The target was the putative dimethylsulfoniopropionate lyase DddL of Cereibacter sphaeroides: MHSLSERVEQLRLNDCPDWLYLLHEFDALYRQGSDGGSRPIRTHRKRVRDSLALIVEANPAVNDRPPEVKPVTAHLGRALDLGERGAVQGMSRALARVAGRLTWEYGYEKVPKALARKYAYCEILGPRGPICAERLILGFVLFAPSTTYPQHSHKDIEESYISVAGAWSENDAAVHAPGSLILNRPGLEHRITTGDLSPCLLAYAWTGSEERLNQPGMKLSSPRKARIEKGI

The starting antibody Fv, numbered sequentially along each chain, was: VH: EVQLVQSGAEVKKPGESLKISCKASGYSFTSYWINWVRQMPGKGLEWMGRIYPGDSDTNYAGKFKDQVTISADKSISTAYLQWSSLKASDTAMYYCARLYDSWGYFDYWGQGTLVTVSS VL: DIQMTQSPSSLSASVGDRVTITCRASQDISNYLNWYQQKPGKAPKLLIYDASNLETGVPSRFSGSGSGTDFTFTISSLQPEDIATYYCQQYDNRPWTFGQGTKVEIK

All structures and binding effects described here came from computation rather than measurement.

The first design, heavy N59→Y/light N93→Y/light W96→Y, was predicted to leave binding as poor as before. Neither it nor the starting antibody could be placed reliably on the target, so there were no contacts to compare. The starting sequence remained the template.

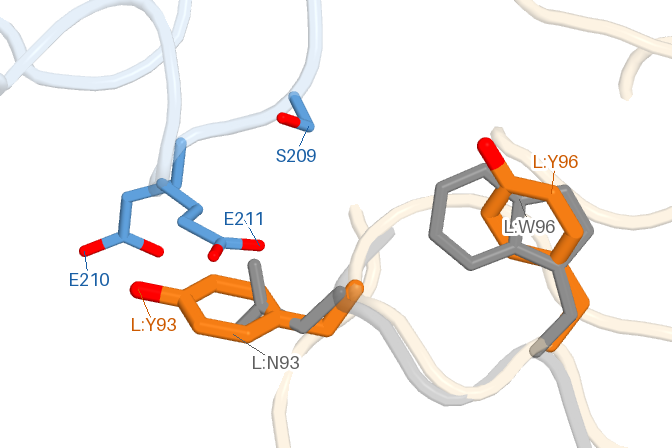
Light N93→Y/W96→Y is shown near target S209, E210 and E211, with old side chains in gray, new ones in orange and target residues in blue. Only one of the repeated predictions is pictured each time, with dashes for its possible hydrogen bonds; a bond that most other predictions lack is treated as absent in the text.

For heavy W103→T, predicted binding was unchanged. Exchanging the large indole in CDR-H3 for a small polar side chain still gave no dependable binding mode, and the substitution was dropped.

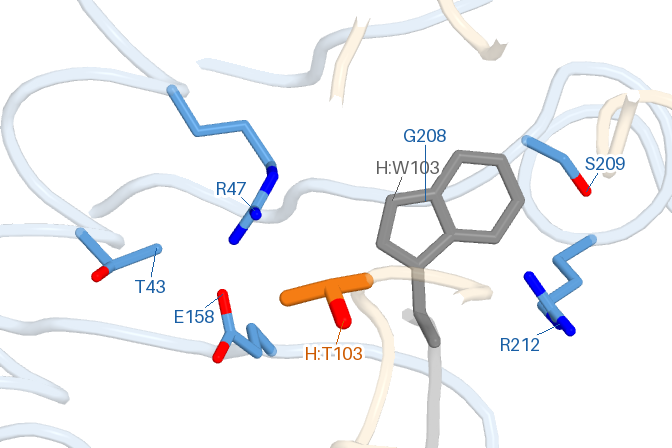
Heavy W103→T is shown with target R47, E158, G208 and S209.

Computationally, the design carrying light N31→Y/W96→Y bound far more favorably than the template. A well-defined complex emerged in which light Y31, in CDR-L1, lay against target helix residues R47, D50, S51 and L54 and hydrogen-bonded to S51 and the R47 backbone. Tyrosine plausibly suited this partly polar surface by offering both a ring and a hydroxyl. Light Y96 made no persistent contact, although an indirect contribution could not be excluded. Both substitutions were carried forward.

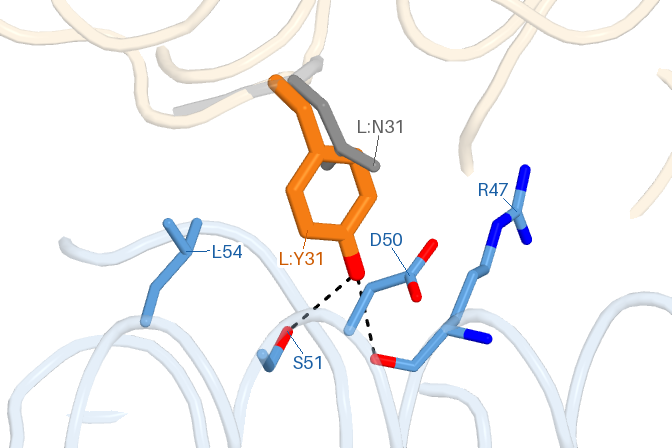
Light N31→Y is shown with target R47, D50, S51 and L54.

In the model, heavy S31→Y/light Y31→N/light D50→E appeared to hurt binding. Heavy Y31 extended its contact from target P186 to G187, and light E50 preserved the salt bridge to target R47. Light N31, however, touched only target L54, and heavy W103 lost contacts with target I157 and the T207 backbone. Removal of the light-chain tyrosine was a likely cause, though not an isolated one. The template was retained.

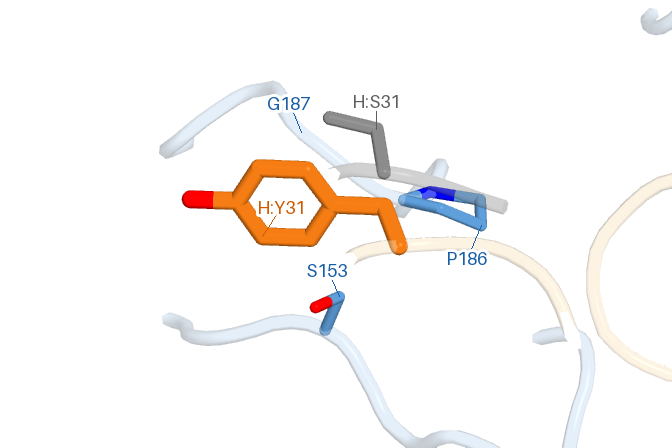
Heavy S31→Y is shown with target S153, P186 and G187.

Heavy Y100→W/S102→N probably worsened predicted binding. Heavy Y100 had only grazed target P40, whereas tryptophan lay against P40, T43 and R47. Heavy N102 kept the serine's hydrogen bond to the target H154 backbone but not that to I157, with which heavy W103 also lost contact. The added surface may not have compensated for this shift in CDR-H3, and the pair was set aside.

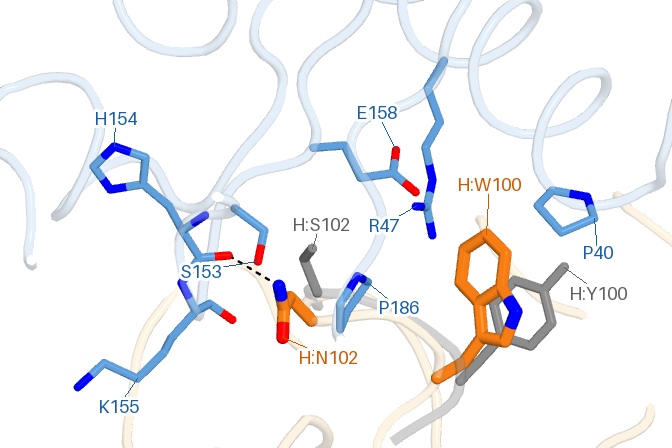
Heavy Y100→W/S102→N is shown with target P40, R47, H154, K155 and P186.

For heavy W103→A/light E55→D, predicted binding was far lower, and the complex could no longer be modelled reliably. Heavy W103 had covered target D156, I157 and T207 through S209, while light E55 had formed a salt bridge with target R39. Deleting the indole, shortening the acid or both could have been responsible. Neither substitution was kept.

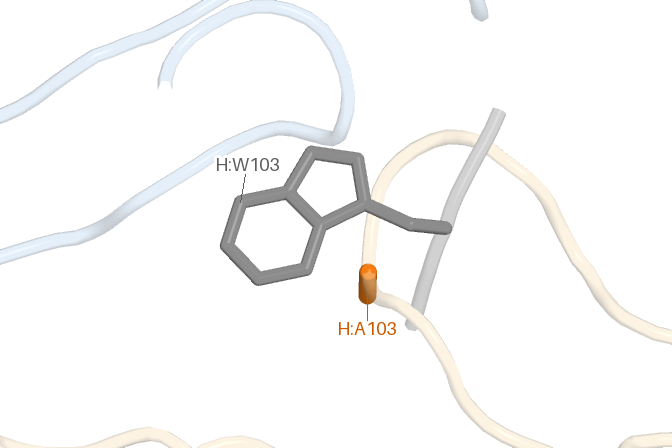
Heavy W103→A is shown with the old binder superimposed on the new pose and no target residue near enough to draw.

The design carrying heavy D101→H/G104→S was computed to bind less favorably than the template. Locally, histidine replaced a like-charge approach to target E158 with a hydrogen bond, and serine bonded to target R47, which glycine had scarcely reached. Elsewhere, heavy W103 lost contact with target I157, and light Y32 lost its hydrogen bond to target S51. The larger side chains may have displaced their neighbors, and the template stood.

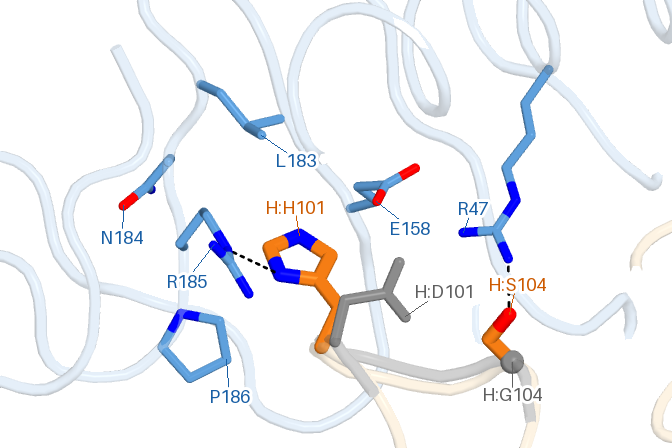
Heavy D101→H/G104→S is shown with target R47, E158, R185 and P186.

On modelling, heavy S102→N/light S30→Y/light N53→R seemed to help binding greatly. This time heavy N102 kept the hydrogen bonds to both the H154 and I157 backbones of the target and added a main-chain bond with D156. Light Y30 reached beyond the serine's contact with target R135 to the hydrophobic L54 and I55. Light R53 stayed against target K46 without the asparagine's hydrogen bond, and heavy W103 gained a backbone hydrogen bond to target R47. Backbone pairing and aromatic packing were both plausible sources of the gain, and all three substitutions entered the template.

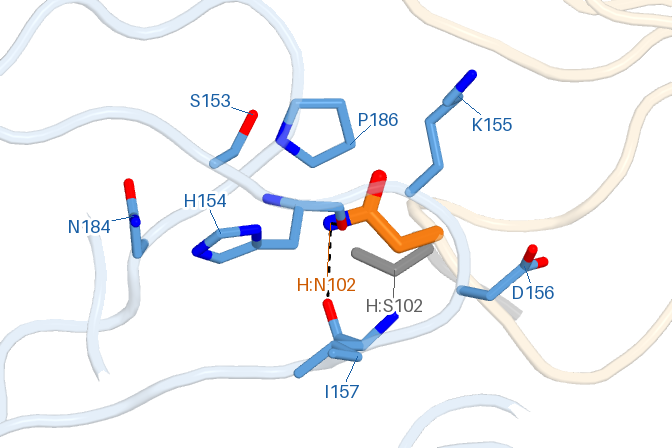
Heavy S102→N is shown with target H154, D156, I157 and P186.

Heavy Y100→W/G104→T was predicted to worsen binding sharply. Marginal contacts gave way to firmer ones, with tryptophan against target R39 and P40 and threonine bonded to target R47. Yet heavy D101 switched its salt bridge from target R185 to R47, and both it and heavy S31 left target P186. This suggested that the extra bulk had rearranged CDR-H3, and the design was discarded.

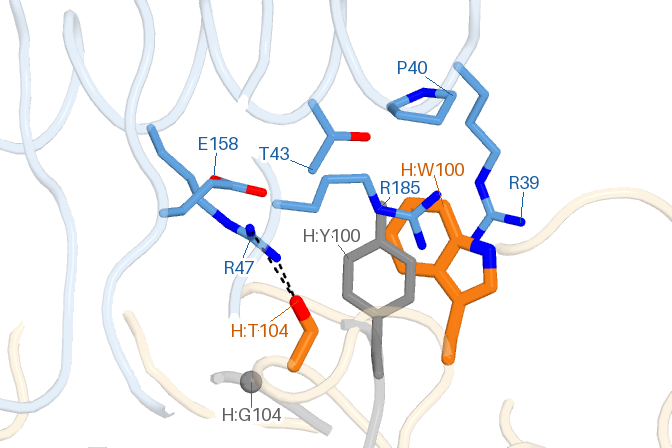
Heavy Y100→W/G104→T is shown with target R39, P40, R47 and R185.

For heavy D101→Q, computed binding was lower. The neutral amide removed the like charge near target E158 but gave up the salt bridge to target R185. Backbone hydrogen bonds from heavy N102 to target D156 and from heavy W103 to target R47 also disappeared. The aspartate apparently contributed more than its repulsion cost, and it was retained.

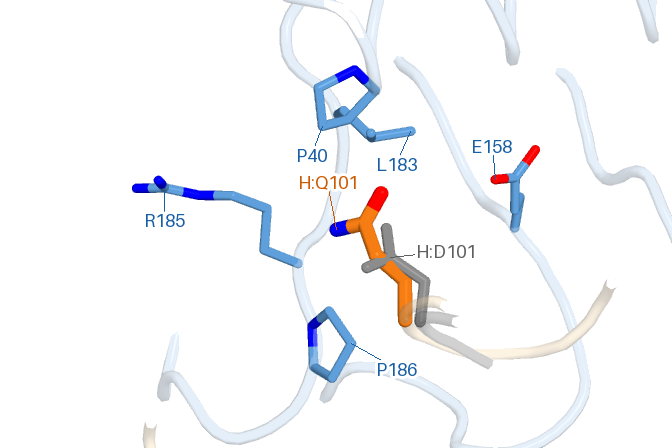
Heavy D101→Q is shown with target P40, E158, R185 and P186.

Computationally, the design carrying light R53→Y compared unfavorably with the template. Both side chains rested against target K46 from CDR-L2, and tyrosine even added a hydrogen bond, so the contacts did not explain the result. Arginine was kept.

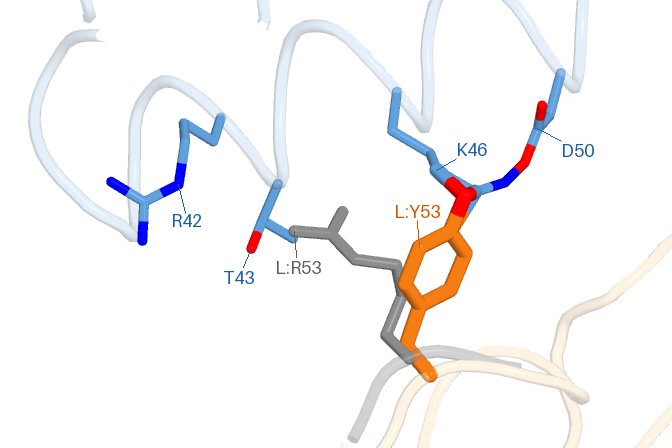
Light R53→Y is shown with target R42, T43, K46 and D50.

In the model, heavy R98→K/light Y30→W/light Y96→W appeared to weaken binding. Light W30 added target S51 to the tyrosine's contacts, heavy position 98 made no lasting contact with either residue, and light W96 lost the tyrosine's faint contact with target D156. Heavy N102 lost its bonds to the target H154 and D156 backbones, and heavy W103 its bond to target R47, suggesting an indirect disturbance of CDR-H3. The template was unchanged.

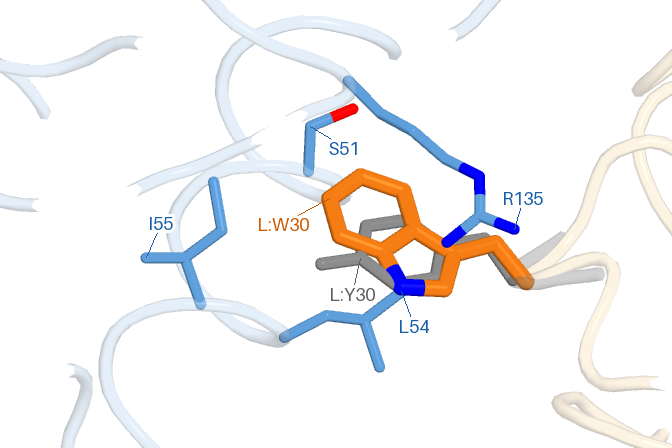
Light Y30→W is shown with target S51, L54, I55 and R135.

Heavy R98→K/heavy Y108→S/light Y30→W tended to improve predicted binding slightly. Light W30 again spanned target S51, L54, I55 and R135, while neither heavy position engaged the target before or after. Heavy D57 gained a salt bridge to target R212 and heavy Y100 settled against target P40, although heavy N102 lost its main-chain bond with target D156. Because the preceding design shared two of these substitutions, the difference pointed to keeping light Y96, introducing heavy S108, or both. This design became the template.

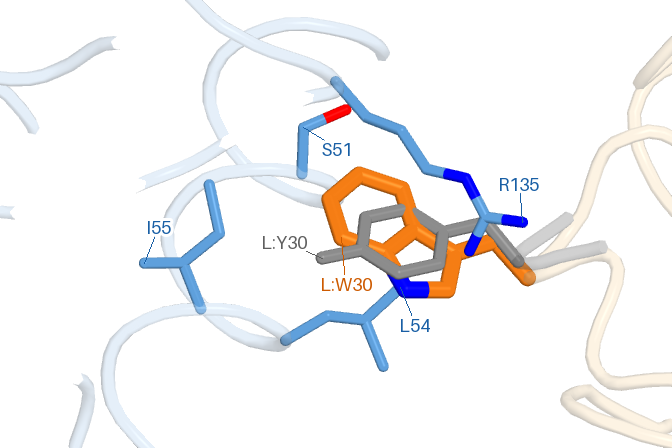
Light Y30→W is shown in this design beside target S51, L54, I55 and R135.

For light D50→Q, predicted binding was far lower. The CDR-L2 aspartate had formed a salt bridge with target R47, and with the neutral amide no reliable complex remained. Glutamate had earlier preserved that bridge, which suggested that the negative charge was what mattered. Aspartate was retained.

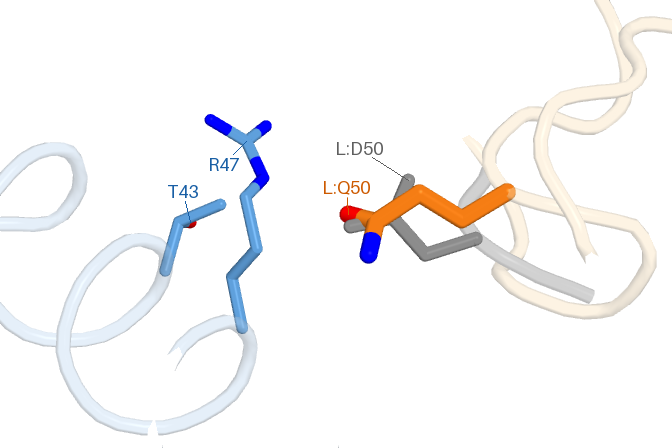
Light D50→Q is shown with target T43 and R47.

The design carrying heavy Y100→W alone was computed to bind less favorably than the template. The ring moved from target R39 and P40 to P40 and T43. Heavy D55 and D57 gained contact with target S221, but heavy S31, W33 and D57 lost interactions with target P186, D156 and R212, respectively. As in both earlier designs containing it, the indole may have been too large to fit without shifting other contacts, and it was not adopted.

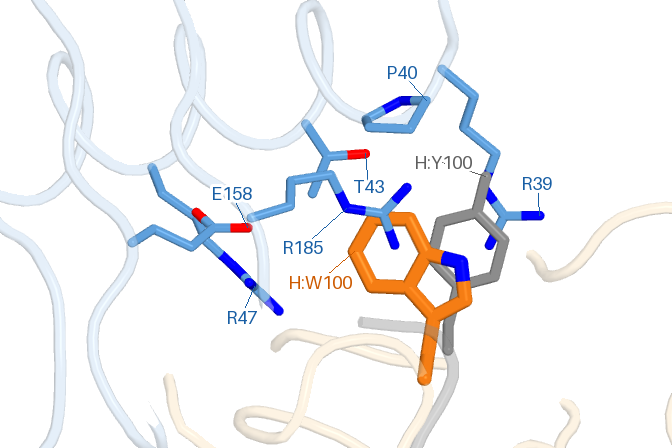
Heavy Y100→W is shown with target R39, P40, T43 and R47.

The best design overall combined heavy R98→K/S102→N/Y108→S with light S30→W/N31→Y/N53→R/W96→Y and was predicted to bind far better than the starting antibody, through a confidently modelled interface. Its sequence was: VH: EVQLVQSGAEVKKPGESLKISCKASGYSFTSYWINWVRQMPGKGLEWMGRIYPGDSDTNYAGKFKDQVTISADKSISTAYLQWSSLKASDTAMYYCAKLYDNWGYFDSWGQGTLVTVSS VL: DIQMTQSPSSLSASVGDRVTITCRASQDIWYYLNWYQQKPGKAPKLLIYDASRLETGVPSRFSGSGSGTDFTFTISSLQPEDIATYYCQQYDNRPYTFGQGTKVEIK

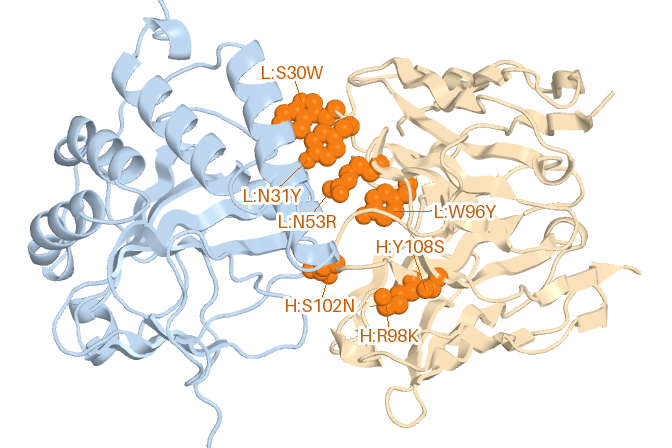
The whole complex is shown with the target in pale blue, the binder in pale orange and side chains that differ from the start as orange spheres.

Taken together, the predictions favored aromatic CDR-L1 residues against the target helix from R47 to I55, with tyrosine at light 31 and tryptophan or tyrosine at light 30. They also favored acids opposite the target's arginines, most clearly light D50 with R47 and heavy D101 with R185, and less certainly light E55 with R39. In CDR-H3, the preferred arrangement had heavy N102 bonded to the target backbone at H154 and I157, and heavy W103 covering target D156, G208 and S209, although neither contribution was isolated in a defined complex. Heavy W33, R50, Y52, D55 and D57 surrounded target K155 and D156 but were never varied.

The predictions disfavored neutralizing light D50 or heavy D101, placing tyrosine at light 53 and enlarging heavy Y100 to tryptophan. Replacing heavy G104 also fared poorly, though only in combination with other substitutions. Extra local contacts generally brought no predicted benefit when they came at the expense of the salt bridges and packing already in place.